Side-chain variants of a minibinder against a Bosea recombinase domain-containing protein

The chemical problem at this site was to cover two different surfaces with one small protein. The target, a recombinase domain-containing protein from an unclassified Bosea, presented a largely nonpolar helix face edged by glutamates and, beside it, a loop of aromatic rings, prolines and exposed backbone groups.

Target sequence: MERALLEIFLEAAGALIDQLVEAGIHDPADIARRLNRRGFPCYGRPRWNALAVATVRRRRQRLAEAG

Starting 94-residue minibinder: SKKEEIKKLVKEMKNEPSKKKRIDIGFKIVKLFSEVDDVDDLGEPLSEIMKDEDFVKVLKKAAKNKSSSKFNLVVGALKFAKKMHEKNGYFSLQ

A model of the two together, with the target as the first chain:
């Protein structure tokens, strides 16, 4: 159960982050502010920060490589 | 009540042989999760629907496509799961 939810979270968060990057928004802190404004949940933290953005991107990359 | 309806739908989903119908039921449950006032007694229902591999695959697919009408339901499910974690400590994103 927790693993499936984690994978779903990484895919959804990663897709939103990728969309922001495609729109020219590269600063992880700016990305985090935009995710918080949208109300997208950050698991393991009360809110998004730059570290969480980087972590999601790294974990999603590792998930794609394993699958 | 909405909690009782959720529990009834979980039982229906577990006993439904049709993949398409199970997926439809799963999304009804997720929608109801977003409408309840609290998460008490709803950890087991969440755990049970996440065991359905067909439903999980559809959730993962919907998560990849933010323009999908089901993406908002995925976000709702994630918000519900986060509330469960905060209240009960059952869920961690490691």
């Amino acid at each position: 159960m927790e693993r499936a939810l984690l994978e779903i979270f990484l895919e959804a968060a990663g897709a939103l982050i990728d969309q922001l990057v495609e729109a020219g928004i590269h600063d992880p802190a700016d990305i985090a502010r935009r995710l918080n404004r949208r109300g997208f949940p950050c698991y393991g933290r009360p809110r998004w920060n730059a570290l969480a953005v980087a972590t999601v991107r790294r974990r999603r990359q590792r998930l794609a490589e394993a699958g | 009540s909405k909690k009782e309806e959720i529990k009834k739908l979980v039982k229906e989903m577990k006993n439904e042989p049709s993949k398409k119908k199970r997926i439809d039921i799963g999304f009804k449950i997720v929608k109801l999760f977003s409408e309840v006032d609290d998460v008490d007694d709803l950890g087991e229902p969440l755990s049970e629907i996440m065991k359905d591999e067909d439903f999980v695959k559809v959730l993962k697919k919907a998560a990849k496509n933010k323009s999908s009408s089901k993406f908002n339901l995925v976000v709702g499910a994630l918000k519900f799961a986060k509330k469960m974690h905060e209240k009960n400590g059952y869920f961690s994103l490691q």

All complexes were modeled and all binding outcomes predicted from them, so nothing here was measured. Each variant was built on the best design so far and compared with it. Mutations were all in the binder and were carried forward only where stated.

1. Gln94, the binder's last residue, had no stable target contact and was changed to Leu. Predicted binding was essentially unchanged. The leucine reached target Arg45, Ala52 and Thr55, but contacts from a potentially mobile chain end may have been worth little.

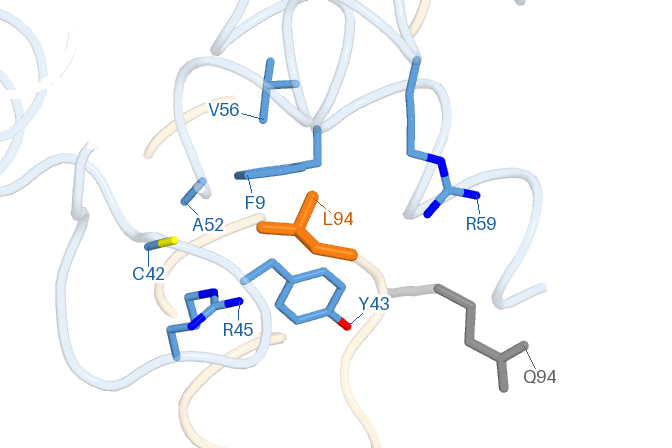
Gln94 to Leu, with the old side chain gray, the new one orange and target residues, including Arg45 and Ala52, blue. The close-ups each come from a single predicted structure, whose polar contacts are dashed; the discussion ignores those that don't recur across predictions.

2. Lys82 to Val replaced a helix 5 side chain that lay against target Cys42 and Tyr43 and hydrogen-bonded to the backbone of Cys42, Arg45 and Pro46. The calculation disfavored it. No reliable binding arrangement emerged, though a short, nonpolar valine could not have supplied those hydrogen bonds.

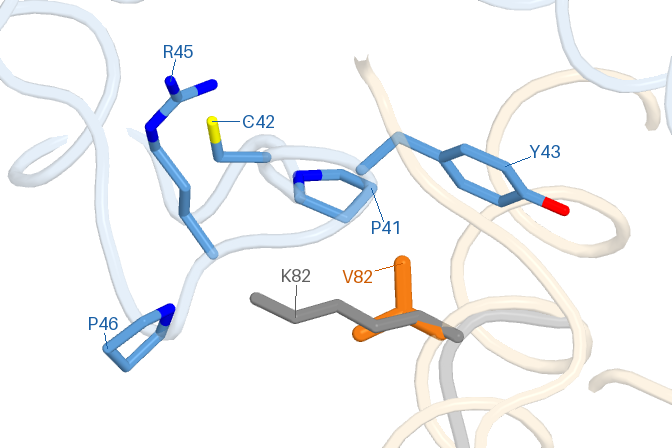
Lys82 to Val, with target Cys42, Tyr43, Arg45 and Pro46.

3. Ala77, on helix 5 and without a persistent target contact, became Leu. The result was a predicted gain, and the mutation was kept. Leu77 reached target Leu5, probably extending the hydrophobic interface across a gap that a methyl group could not span.

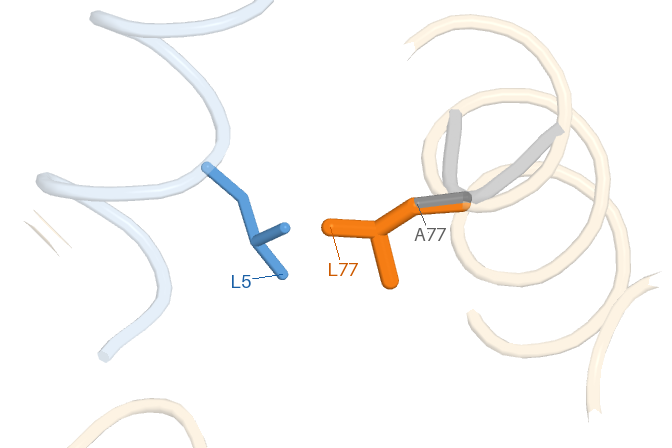
Ala77 to Leu, with target Leu5.

4. Leu78 to Phe was paired with Phe91 to Ala. On helix 5, Leu78 had touched target Phe9, Phe40 and Tyr43, its backbone hydrogen-bonding to Tyr43, while loop residue Phe91 had met Glu2, Leu5 and Tyr43. Predicted binding was greatly reduced. Phe78 added target Leu5, Ile8 and Ala12 but lost Tyr43, Ala91 only grazed Glu2 and Gly44, and contacts shifted along binder helices 4 and 5. Either added bulk or the deleted ring could have contributed.

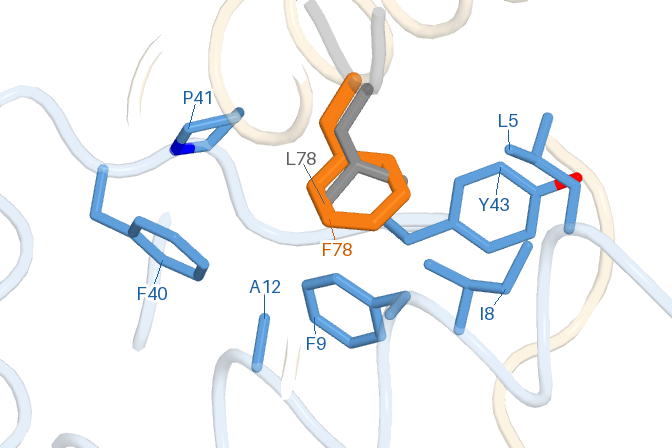
Leu78 to Phe, with target Leu5, Ile8, Phe9, Phe40 and Tyr43.

5. Leu59 to Phe enlarged a helix 4 residue resting on target Ile8. This was computed to be unfavorable. The ring still met Ile8, but binder Val56 and Ala63 lost target Ala4 and Glu11, respectively, as though it had propped the helices apart.

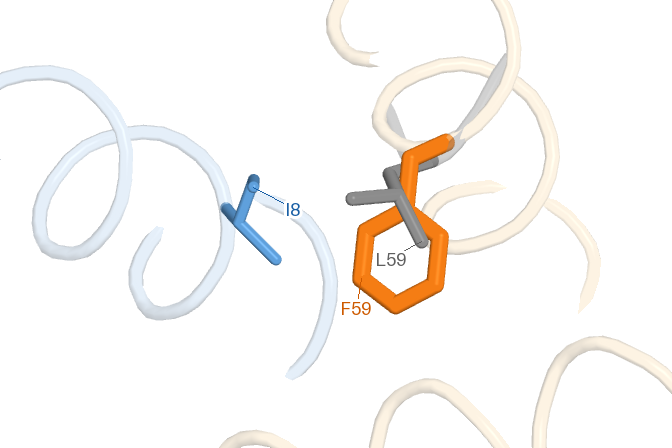
Leu59 to Phe, with target Ile8.

6. Val75 to Leu and Lys82 to Met altered helix 5, where the valine touched target Phe40 and the lysine hydrogen-bonded to the target loop. The pair gave a predicted loss. Leu75 retained Phe40, and Met82 lay against Pro41 and Tyr43 without bonding to Cys42 or Arg45. The missing amino group was a likely cause, although neither mutation was tried alone.

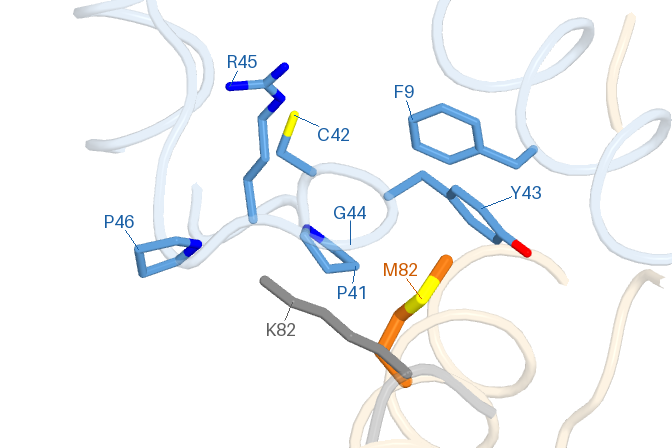
Lys82 to Met, with target Pro41, Cys42, Tyr43 and Arg45.

7. Lys79 to Arg came with Tyr90 to Phe. The helix 5 lysine had rested on target Pro41, and the loop tyrosine had brushed Met1 and Glu2. The calculation showed no clear preference. Arg79 traded Pro41 for a hydrogen bond to the target's Gly39 backbone, perhaps an even exchange. Phe90 remained peripheral, and binder Val56 lost target Ala4.

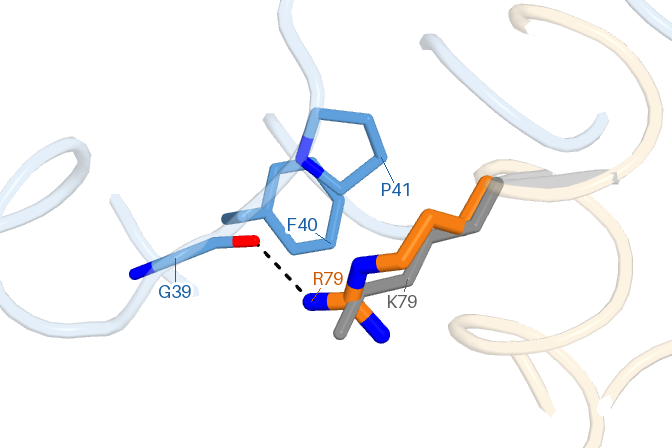
Lys79 to Arg, with target Gly39, Phe40 and Pro41.

8. Phe71 to His and Tyr90 to Gln replaced a helix 5 ring covering target Ala12 and Leu16 and the loop ring skimming Met1 and Glu2. Predicted binding stayed about level. His71 made no lasting contact and Gln90 only grazed Glu2, suggesting that neither original ring was essential.

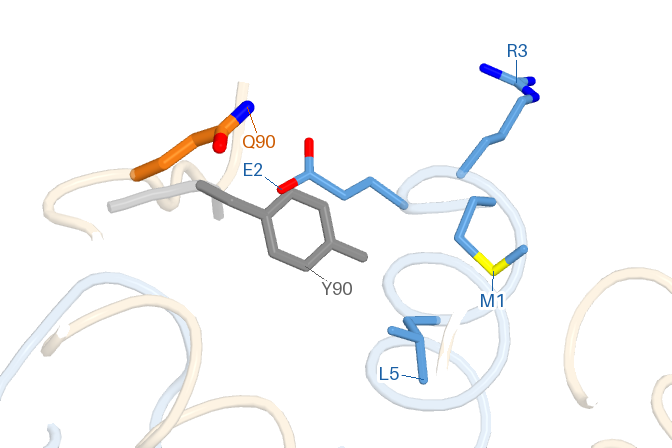
Tyr90 to Gln, with target Met1 and Glu2.

9. Leu93 to Phe changed a residue in the binder's tail that touched target Phe9, Tyr43, Ala52, Thr55 and Val56 and hydrogen-bonded through its backbone to Arg59. The calculation favored the mutation, which was carried forward. Phe93 touched only Tyr43, while the backbone of binder Ser92 bonded to target Glu2 and binder Val56 lost target Ala4. The tail may have settled differently, but the contacts did not readily explain the gain.

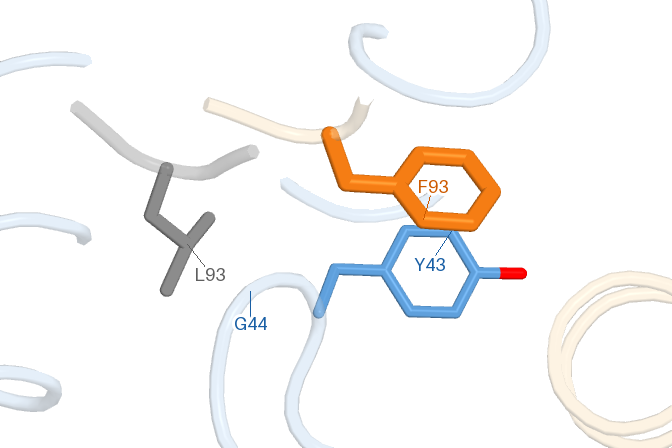
Leu93 to Phe, with target Tyr43 and Gly44 and the earlier binder superimposed on the new pose.

10. Phe71, against target Ala12 and Leu16, became Leu, and Phe93, against Tyr43, became Trp. Together they reduced predicted binding. Leu71 scarcely reached Ala12, whereas Trp93 spread over target Leu6, Tyr43, Thr55 and Arg59 and added hydrogen bonds. Binder Leu78, however, lost its packing and hydrogen bond with Tyr43, and Ser92 its bond to Glu2. The indole may have competed for Tyr43, though its effect was not isolated.

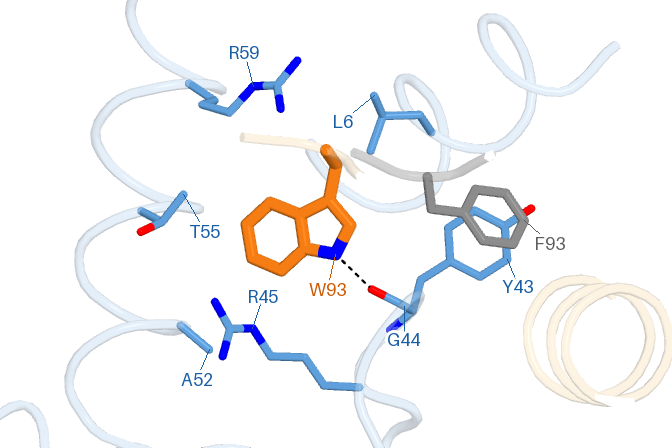
Phe93 to Trp, with target Leu6, Tyr43, Thr55 and Arg59 and the earlier binder superimposed on the new pose.

11. Ala63 to Leu was combined with Leu78 to Thr. The helix 4 alanine had sat against target Glu11 and Ala12, and the leucine among Phe9, Phe40 and Tyr43. The predicted loss was large, and the binder could not be placed reliably. Crowding at position 63 and a smaller, polar residue among the aromatics were both plausible causes.

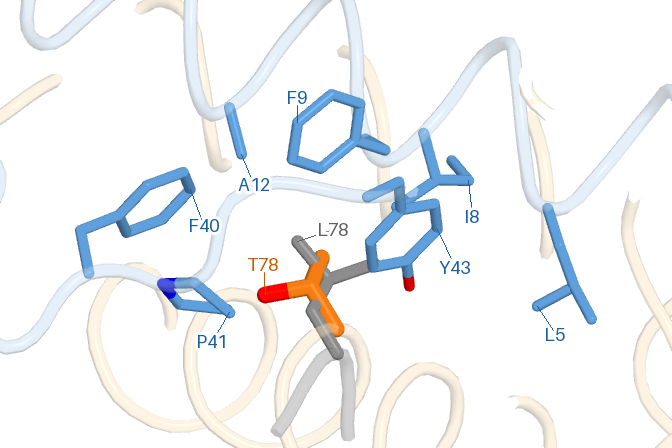
Leu78 to Thr, with target Phe9, Phe40 and Tyr43.

12. Lys66 to Thr shortened a loop residue that touched target Leu16 and Gln19 and hydrogen-bonded to the latter. Predicted binding improved, and the threonine was retained. It preserved the hydrogen bond and lay against Ala15 and Leu16. Removing a positive charge may also have helped, since the lysine was near target Arg38 in the starting model.

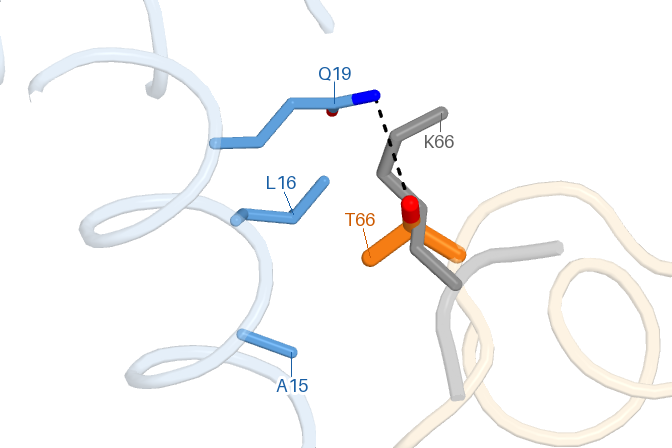
Lys66 to Thr, with target Ala15, Leu16 and Gln19.

13. Thr66, in contact with target Ala15, Leu16 and Gln19, became Pro, while His85, on helix 5 with no consistent target partner, became Met. The pair was computed to be favorable, and both were kept. Pro66 fitted against the same residues without the hydrogen bond, Met85 stayed clear of the target, and binder Leu78 gained target Ile8. Proline may have stiffened the loop, or methionine stabilized the helix; the variant could not separate them.

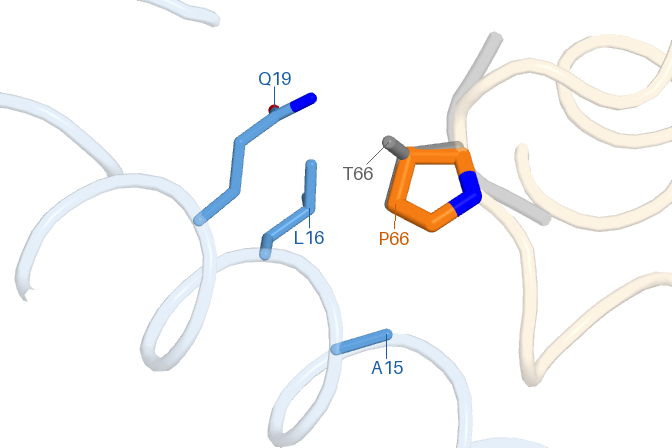
Thr66 to Pro, with target Ala15, Leu16 and Gln19.

14. Leu78, now touching target Ile8, Phe9 and Tyr43, was changed to Phe alone. The calculation strongly disfavored it. The backbone hydrogen bond survived and the ring added Leu5, Ala12, Phe40 and Pro41, but it did not pack against Tyr43. Binder Lys60 shifted its packing from target Glu7 to Ile8, and Ala81 lost target Leu5. The ring was probably too large to fit without disturbing its neighbors.

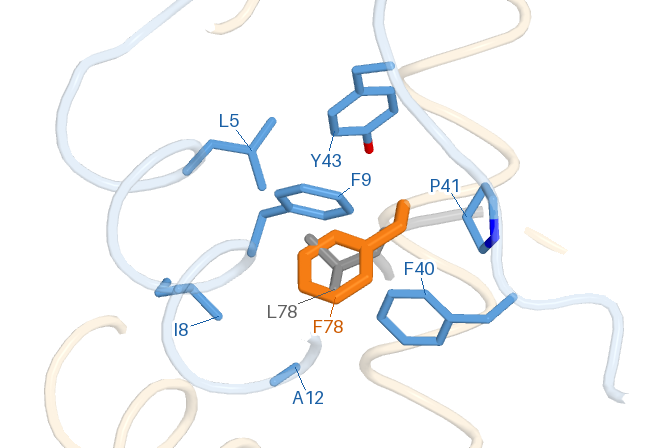
Leu78 to Phe, with target Ile8, Phe9, Phe40, Pro41 and Tyr43.

15. Val30 to Leu, on helix 2 outside the interface, accompanied Phe93 to Leu, beside target Tyr43. Predicted binding hardly moved. Leu30 made no regular target contact, Leu93 kept Tyr43, and binder Phe91 picked up target Glu2. In this setting, position 93 apparently did not need a ring.

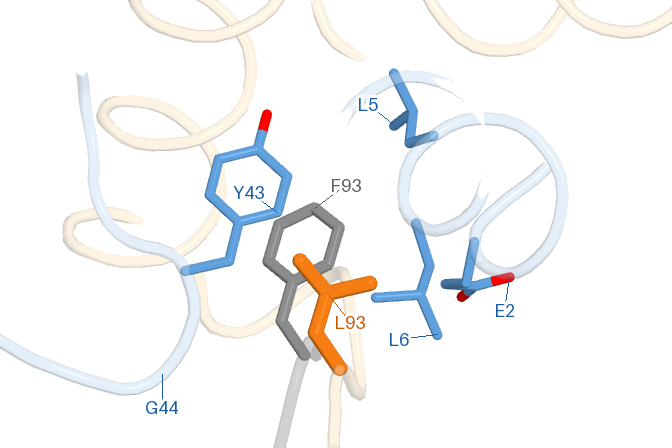
Phe93 to Leu, with target Glu2, Tyr43 and Gly44.

16. Lys82, still against target Tyr43 and bonded to the backbone of Cys42 and Arg45, was changed to Val in this later background. A large predicted loss followed. Val82 merely brushed Pro41 and Tyr43, the hydrogen bonds vanished, and binder Leu78 lost Ile8 and Tyr43. New contacts from binder Ser47 to target Met1 and Gln94 to target Arg59 did not compensate. The lysine likely held the target loop against helix 5.

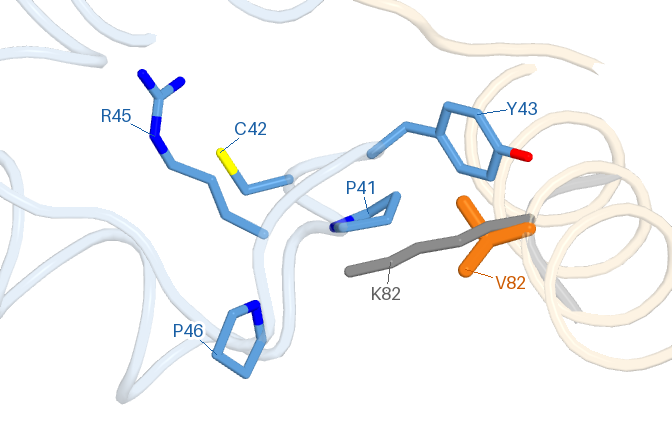
Lys82 to Val, with target Pro41, Cys42, Tyr43 and Arg45.

The best design overall was variant 13, with predicted binding greatly improved over the start. Its net mutations were Lys66 to Pro, Ala77 to Leu, His85 to Met and Leu93 to Phe.

Final sequence: SKKEEIKKLVKEMKNEPSKKKRIDIGFKIVKLFSEVDDVDDLGEPLSEIMKDEDFVKVLKKAAKNPSSSKFNLVVGLLKFAKKMMEKNGYFSFQ

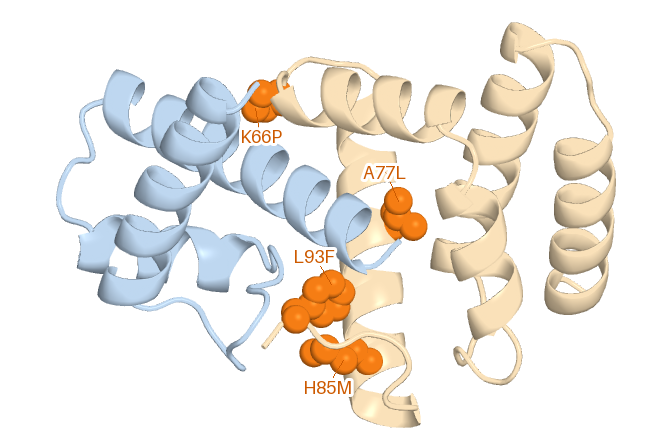
The final complex, with the target pale blue, the binder pale orange and side chains differing from the start as orange spheres.

The predictions favored a binder anchored by Leu78, fitted against target Ile8, Phe9 and Tyr43, and by Lys82, donating hydrogen bonds to the target loop's backbone. Around these they favored leucines at binder positions 59 and 77, facing target Ile8 and Leu5, and a compact, uncharged residue at 66 beside target Ala15, Leu16 and Gln19. Phe, or in one later combination Leu, suited position 93, while positions 71, 79, 90 and 94 tolerated some change. The calculations argued against Phe at 59 or 78, nonpolar replacements at 82 and, less certainly because they came in pairs, Leu at 63, Thr at 78 and Trp at 93. Additional contacts brought no predicted benefit when they came at the cost of the packing between position 78 and target Tyr43.